Q: The target is the sulfite reductase [NADPH] flavoprotein alpha-component (CysJ) of Buchnera aphidicola subsp. Schizaphis graminum.

Target sequence: YKPAVATVLLNQKITGRNSTKDVHHIELDITNSNIVYTPGDALGVWYQNSSQLIKQILKLLSIRISDKVKVKDKIITIFEALKKNFELTTNTKHIIQKYTDVTQNKFLKKIISDNKKLNNYVKKTPLLKMIYDHPKKLSSQQLISILRPLKPRLYSISSSQSEMNDEVHITVGVVKKQISGTIHLGGSSSYLSQFLKIDDSVKIFVEEKSNFRLP

Starting nanobody, numbered sequentially: QVQLVESGGGMVQPGGSLRLSCAASGFTFSDFDMAWVRRAPGKGPEWVSEISGSGDSTSYADSVKGRFTISRDNAKNTLYLQMNSLKPEDTALYYCVKQYYEWGEKYMSWGQGTQVTVSS

Computed backbone of the complex, before any changes:
Amino acid sequence: YKPAVATVLLNQKITGRNSTKDVHHIELDITNSNIVYTPGDALGVWYQNSSQLIKQILKLLSIRISDKVKVKDKIITIFEALKKNFELTTNTKHIIQKYTDVTQNKFLKKIISDNKKLNNYVKKTPLLKMIYDHPKKLSSQQLISILRPLKPRLYSISSSQSEMNDEVHITVGVVKKQISGTIHLGGSSSYLSQFLKIDDSVKIFVEEKSNFRLP
Amino acid sequence: QVQLVESGGGMVQPGGSLRLSCAASGFTFSDFDMAWVRRAPGKGPEWVSEISGSGDSTSYADSVKGRFTISRDNAKNTLYLQMNSLKPEDTALYYCVKQYYEWGEKYMSWGQGTQVTVSS
């Protein structure tokens, strides 16, 4: 794929008051990007994690926001690394196993030793909740070692370049979960629907249609 | 491979009726909420109607309520939109939309669309 930068032109909620869904239509300016797409292609989006989420995680792990880490041969602050480089919302078996190994948490050790308990825990427990329930002082480099690299999210393109030559349009469903009285947002959907403002830049690419259909 | 194929569009005079169909394949149809979204020339998309996977829950945009009926046949893997009392402003490309969840995000898969044109 060929990465490009687009500018936000429009962000509009398109579901009405009668809908149980919260869906946004987003229009991106791709002028001068050399992007070409056809019907059925998907738009890849590199999202950013919110500052609020990052600060919550760092506080729970007793990590200073200005601490330095090495990411892909660059030395940057842990805040900068978490904003653009790592997944902070989804939890996986591998993340739970690594967090357990680093923290030596007794509760989590019992969870990972039983496949049924682990499967159920993964389904119910976003990353922030696991850390909130089981905080521990970690180094910045230990945190990076636990996390998975940020994976761009793929959205079906809802526009035609023959009609909208300088634009690409996507439709984003908002993810909002309430777990134990707290609200947990999707990473990409919250970025695109709430944090990304008109005239902001967003990093994108085109994924050709043969690679992007779900069962 | 997931496929959504709309049909049933065409030209109709004001006051007429059309029934749109969407044949779904490549996934367990009854597991997923579905929707019809329309796009008029020069306008953004409009969320016309939605239906739950089981078919128990539906909703409609105010602009079509009372005139359009969404339904599904989970045995035939088919989504329907019955459109009655059609108006010129209903002229649009109508898309069948599958709603799904992956990687902590919610996504839409779109069909190719079927054109509905309401004119005298």
């Amino acid at each position: 794929y060929k990465p490009a930068v687009a500018t936000v032109l429009l962000n509009q909620k398109i579901t009405g008051r009668n809908s149980t869904k919260d869906v946004h239509h987003i229009e991106l300016d791709i002028t001068n990007s050399n992007i070409v797409y056809t019907p059925g292609d998907a738009l890849g989006v590199w999202y950013q994690n919110s500052s609020q989420l990052i600060k919550q995680i760092l506080k729970l792990l007793s990590i200073r926001i200005s601490d330095k880490v090495k990411v892909k041969d660059k030395i940057i602050t842990i805040f900068e690394a978490l904003k653009k480089n790592f997944e902070l919302t989804t939890n996986t078996k591998h993340i739970i196993q690594k967090y357990t190994d680093v923290t030596q948490n007794k509760f989590l050790k019992k969870i990972i030793s039983d496949n049924k308990k682990l499967n159920n825990y993964v389904k119910k427990t976003p990353l922030l909740k696991m850390i909130y329930d089981h905080p521990k002082k970690l180094s910045s480099q230990q945190l990076i070692s636990i996390l998975r690299p940020l994976k761009p999210r793929l959205y079906s393109i809802s526009s035609s370049q023959s009609e909208m030559n300088d634009e690409v349009h996507i439709t984003v469903g908002v993810v909002k979960k309430q777990i134990s009285g707290t609200i947990h947002l999707g990473g990409s959907s919250s970025y695109l629907s709430q944090f990304l403002k008109i005239d902001d830049s967003v990093k994108i690419f085109v994924e050709e249609k043969s690679n992007f259909r779900l069962p | 491979q997931v496929q959504l194929v709309e049909s049933g569009g065409g030209m109709v005079q004001p006051g007429g009726s059309l029934r749109l169909s969407c044949a779904a394949s490549g996934f367990t149809f009854s597991d997923f909420d579905m929707a019809w979204v329309r796009r008029a020339p020069g306008k953004g998309p409009e969320w016309v109607s939605e239906i739950s996977g089981s078919g128990d829950s539906t909703s409609y945009a105010d602009s079509v309520k009372g005139r359009f009926t969404i339904s599904r046949d989970n045995a035939k893997n088919t989504l329907y939109l019955q459109m009655n009392s059609l108006k010129p402003e209903d002229t649009a490309l109508y898309y069948c939309v599958k709603q799904y969840y992956e990687w902590g995000e919610k996504y839409m898969s779109w069909g190719q669309g079927t054109q509905v044109t309401v004119s005298s």

A: Every structure and outcome here is a computed prediction, not a laboratory measurement.

Q: In the binder's CDR3, Tyr100 grazes target Phe212 and Leu214, while Tyr101 rests against Val175 and hydrogen-bonds to Lys177. Does Y100V+Y101Q weaken or strengthen the association?

A: It is predicted to do neither, so the starting design remains the template. Val100 only brushes target Val175, and Gln101 target Lys21. The binder shifts, and new contacts, including one from its Gln1 to target Asn211, may offset the losses.

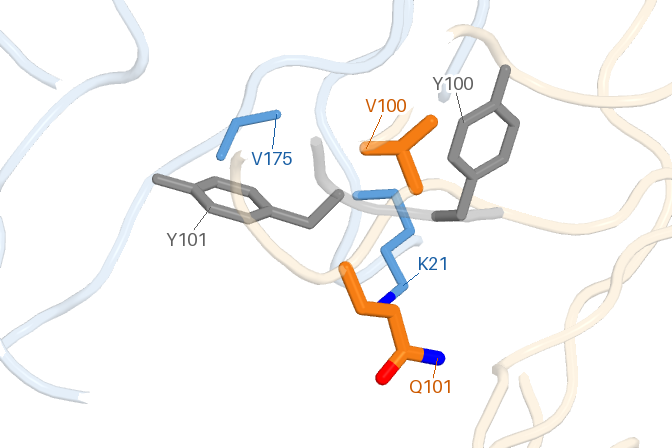
Y100V+Y101Q near target Lys21 and Val175, with the old binder laid onto the new pose, old side chains gray, new ones orange and target residues blue. Each close-up shows one of several predicted models, with close polar atoms joined by dashes; the discussion ignores those that don't recur across predictions.

Q: Binder Phe32 in CDR1 has no steady contact, and Glu50 in CDR2 hydrogen-bonds to target Ser19 and the Thr20 backbone. Does F32Y+E50D weaken binding?

A: No, it greatly strengthens predicted binding, and this mutant becomes the template. Asp50 lies against target Lys21, and binder Trp47 gains a backbone hydrogen bond with target Ile14. Tyr32 has no steady contact either, so any effect it has is presumably indirect. The pair doesn't reveal which substitution matters.

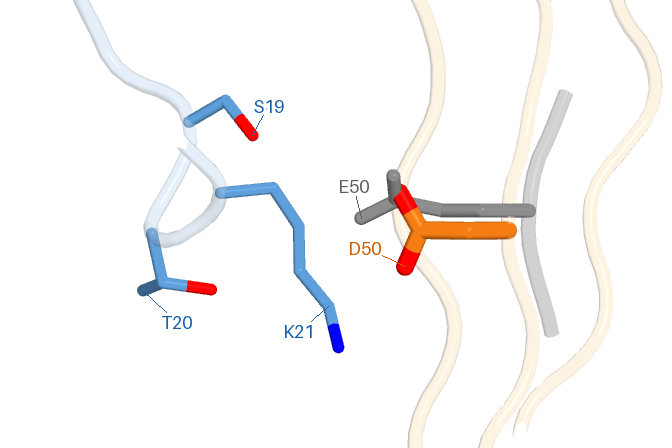
E50D with target Ser19, Thr20 and Lys21.

Q: Y32F+G104K restores Phe32 and replaces CDR3's Gly104, which skims target Thr90, Val175 and Gly186. Is that an improvement?

A: No, a large predicted regression, with no reliable binding arrangement. Losing the tyrosine hydroxyl or adding a positive charge to the loop could be responsible, but there are no dependable contacts to judge by.

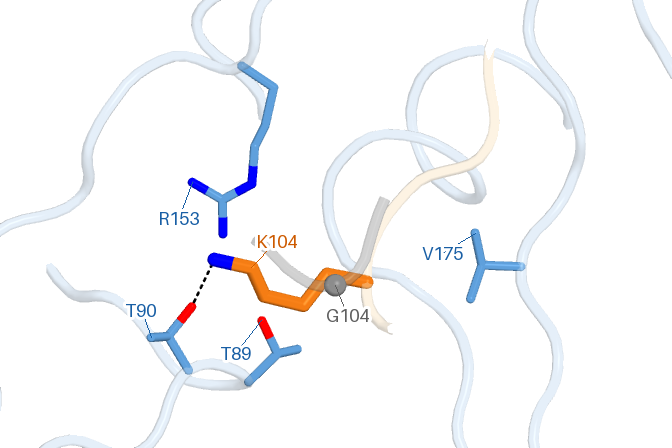
G104K with target Thr89, Thr90, Arg153 and Val175.

Q: Y32F+D50A removes that same hydroxyl along with the binder carboxylate beside target Lys21. Better, worse or a tie?

A: Far worse in the prediction, and again the binder's placement is uncertain. Losing an acid next to a lysine is plausibly costly, though Y32F, shared with the previous mutant, is also suspect.

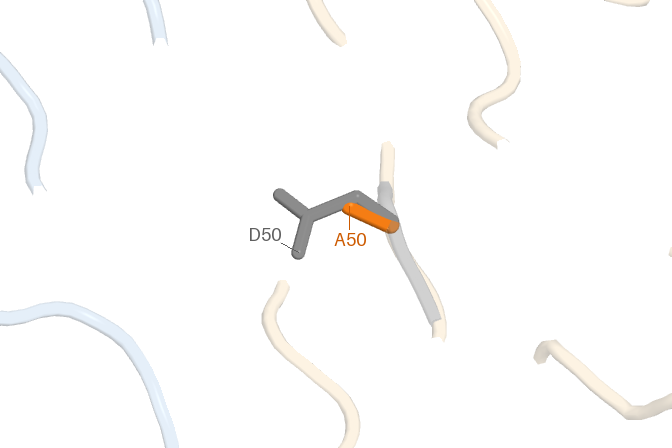
D50A, with the old binder laid onto the new pose.

Q: In CDR3, Glu102 has no steady partner, while Lys106 pairs backbones with target Gly173 and sits near the like-charged target Lys21. Does E102Y+K106T weaken or strengthen the association?

A: It sharply weakens the modelled association, leaving no trustworthy pose. Branched threonine might disturb the backbone pairing, or the loop might miss its acid, but neither substitution is tested alone.

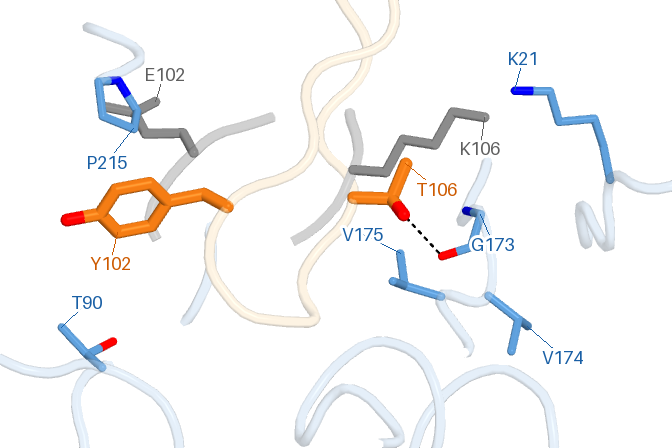
E102Y+K106T with target residues including Lys21, Gly173 and Val175.

Q: In the template, binder Tyr100 leans on target Pro215. Does Y100W weaken binding?

A: Yes, predicted binding falls steeply, and no convincing complex emerges. The larger indole may not fit where tyrosine does, whereas the smaller valine is tolerated in the earlier double mutant.

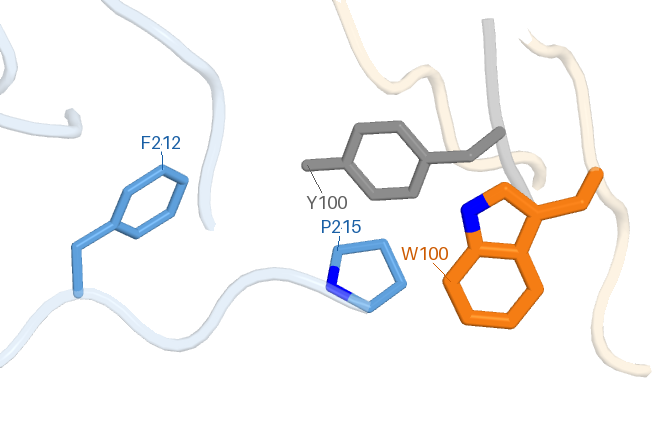
Y100W with target Phe212 and Pro215.

Q: CDR3's Trp103 lies against target Lys151 and Arg153, and its backbone hydrogen-bonds to that arginine. Does W103Y improve binding?

A: No, computed binding is neither better nor worse, and the template stays. Tyr103 makes only glancing contact, and binder Glu105 loses its salt bridge to target Arg153. Gains elsewhere may compensate, such as a hydrogen bond from binder Arg39 to the target's Ser158 backbone.

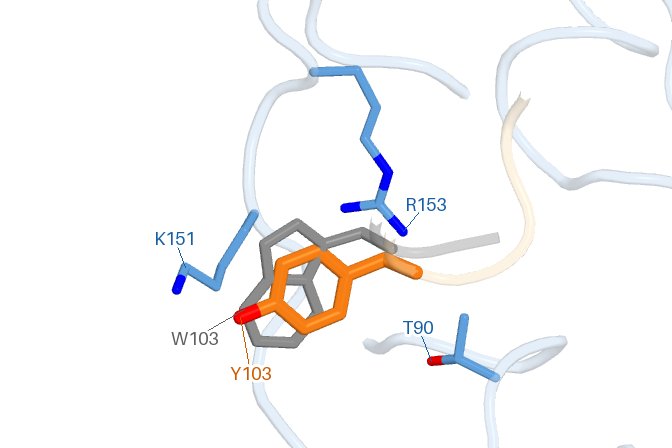
W103Y with target Thr90, Lys151 and Arg153.

Q: K106G+M108F removes the binder lysine near target Lys21 and replaces CDR3's Met108, which touches target Val23 and Thr171. Better, worse or a tie?

A: Better, by prediction, and it becomes the template. Gly106 keeps the backbone bond with target Gly173. Phe108 retains methionine's contacts, including a backbone hydrogen bond to target Ser156, and also reaches Val172 and Gly173. Reduced charge repulsion and a ring covering more of the target strand may both help.

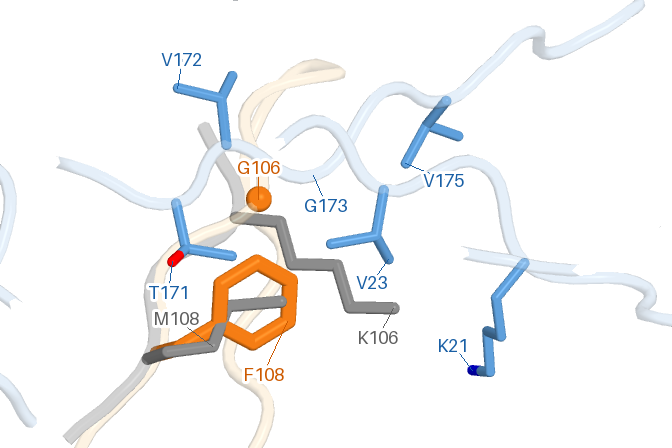
K106G+M108F with target residues including Lys21, Val23, Thr171 and Gly173.

Q: Gln99 in CDR3 now hydrogen-bonds to target Lys21. Does Q99D weaken or strengthen the association?

A: It is expected to weaken it greatly. Asp99 forms a salt bridge with Lys21, but the pose shifts, and binder Lys98 and Tyr100 both let go of target Pro215. Perhaps the short side chain reaches the lysine only at the expense of the surrounding fit.

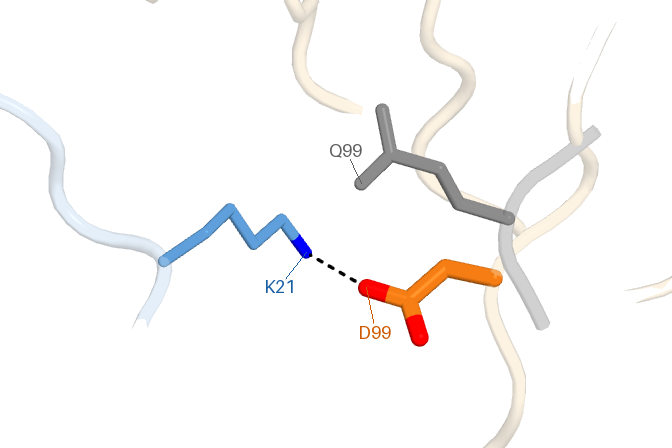
Q99D with target Lys21.

Q: Binder Gly104 hydrogen-bonds through its backbone to target Ser189. Does G104L weaken binding?

A: No, predicted binding looks unaffected, so the template keeps glycine. Leu104 preserves that bond and nestles against target Val175, Lys177, His184 and Leu185. There seems to be room for a side chain, but lost contacts with target Pro215 may cancel the benefit.

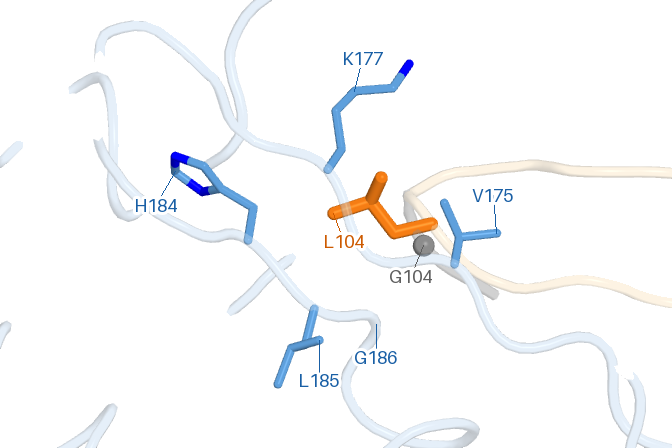
G104L with target Val175, Lys177, His184, Leu185 and Gly186.

Q: Q99M replaces the binder amide that bonds to target Lys21 with a nonpolar group. Is that an improvement?

A: No, a predicted regression. Met99 hardly meets Lys21, suggesting that length is of little use here without a good hydrogen-bond acceptor.

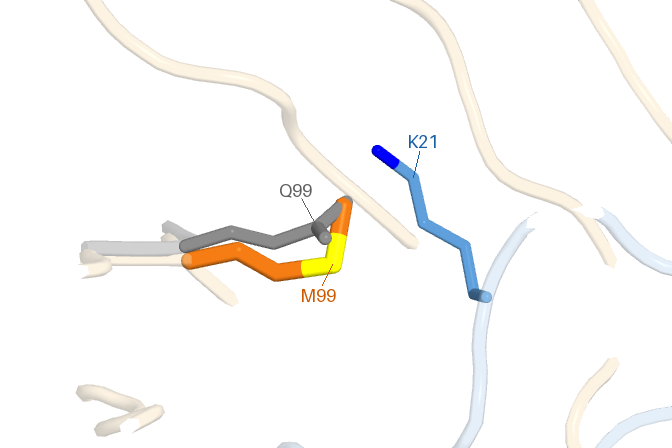
Q99M with target Lys21.

Q: Q99E turns that same Lys21-facing amide into a carboxylate. Better, worse or a tie?

A: Slightly better as modelled, and it becomes the template. Glu99 lies against target Lys21 and forms a salt bridge, and binder Asp50 gains one to the same lysine. Glutamate probably combines glutamine's reach with aspartate's charge. Binder Trp103 loses some packing, which may limit the gain.

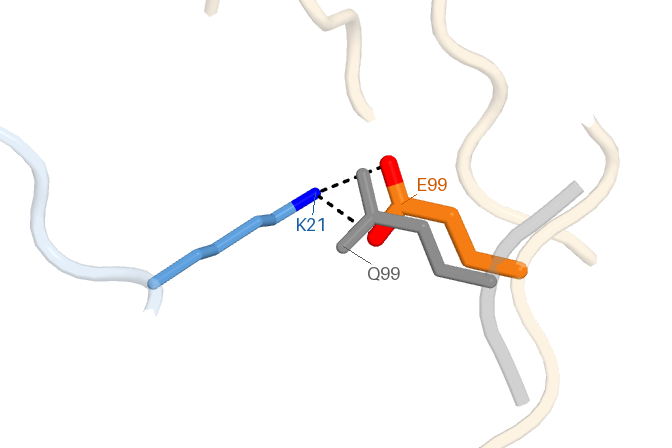
Q99E with target Lys21.

Q: Asp33 in CDR1 also forms a salt bridge with target Lys21. Does D33Y weaken or strengthen the association?

A: It weakens the predicted association. Tyr33 touches the lysine but cannot pair with its charge, and binder Glu99 loses its packing there. New contacts elsewhere apparently don't make up for this.

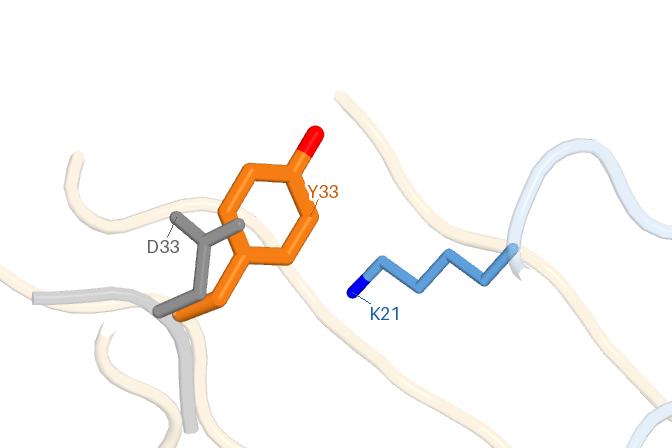
D33Y with target Lys21.

Q: Binder Asp50 sits against target Lys21 in a salt bridge. Does D50E, restoring the starting residue, weaken binding?

A: No, computed binding is about the same, and Asp50 stays. Glu50 hydrogen-bonds to target Ser19 instead, while binder Asp62 gains a possibly compensating salt bridge with target Arg17. This hints that Tyr32 matters in the F32Y+E50D gain, as do the poor results of both Y32F mutants. The template has changed since then, however, and no direct contact explains such a role.

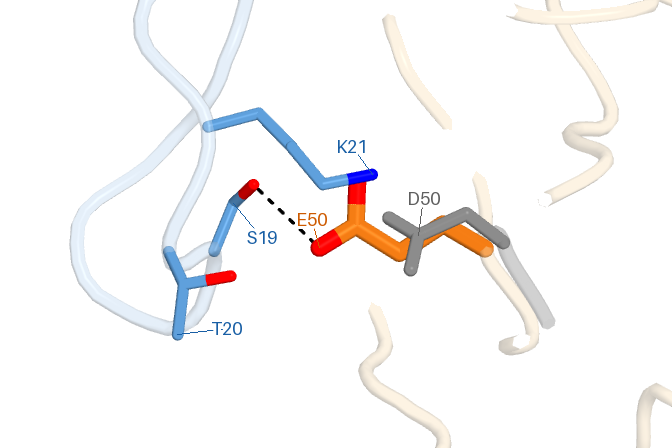
D50E with target Ser19, Thr20 and Lys21.

Q: Which design ranks best overall?

A: The one carrying F32Y+E50D+Q99E+K106G+M108F. It is predicted to bind far better than the start, with a confidently modelled interface.

Its sequence: QVQLVESGGGMVQPGGSLRLSCAASGFTFSDYDMAWVRRAPGKGPEWVSDISGSGDSTSYADSVKGRFTISRDNAKNTLYLQMNSLKPEDTALYYCVKEYYEWGEGYFSWGQGTQVTVSS

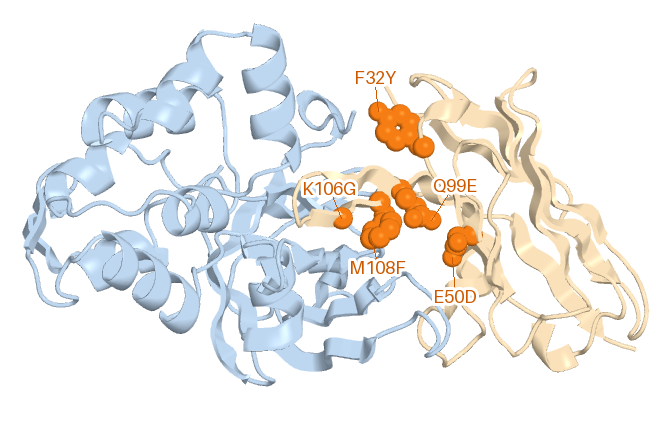
The whole final complex, with the target pale blue, the binder pale orange and side chains that differ from the start as orange spheres.

Q: What does this target want from a binder?

A: The predictions favor acids around target Lys21: aspartate at binder position 33, glutamate at 99 and aspartate at 50, where glutamate does about as well through other contacts. They also favor keeping Tyr32, and pairing Gly106 with Phe108 along the target strand from Thr171 to Gly173.

Unchanged binder residues carry much of the remaining interface. Glu105 hydrogen-bonds to the target backbone from Gly187 to Ser189, Tyr107 covers target Arg153 to Tyr155, and Tyr100 meets target Pro215. From the framework, Pro45 and Trp47 supply nonpolar surface around target Ile14, and Trp110 rests on target Ser158 and Thr171.

Binder position 103 tolerates tyrosine and 104 leucine, without gain. The predictions argue against tryptophan at 100, tyrosine at 33, and aspartate or methionine at 99, as well as the combinations Y32F+G104K, Y32F+D50A and E102Y+K106T. A new salt bridge appears to help only when the rest of the interface can stay in place.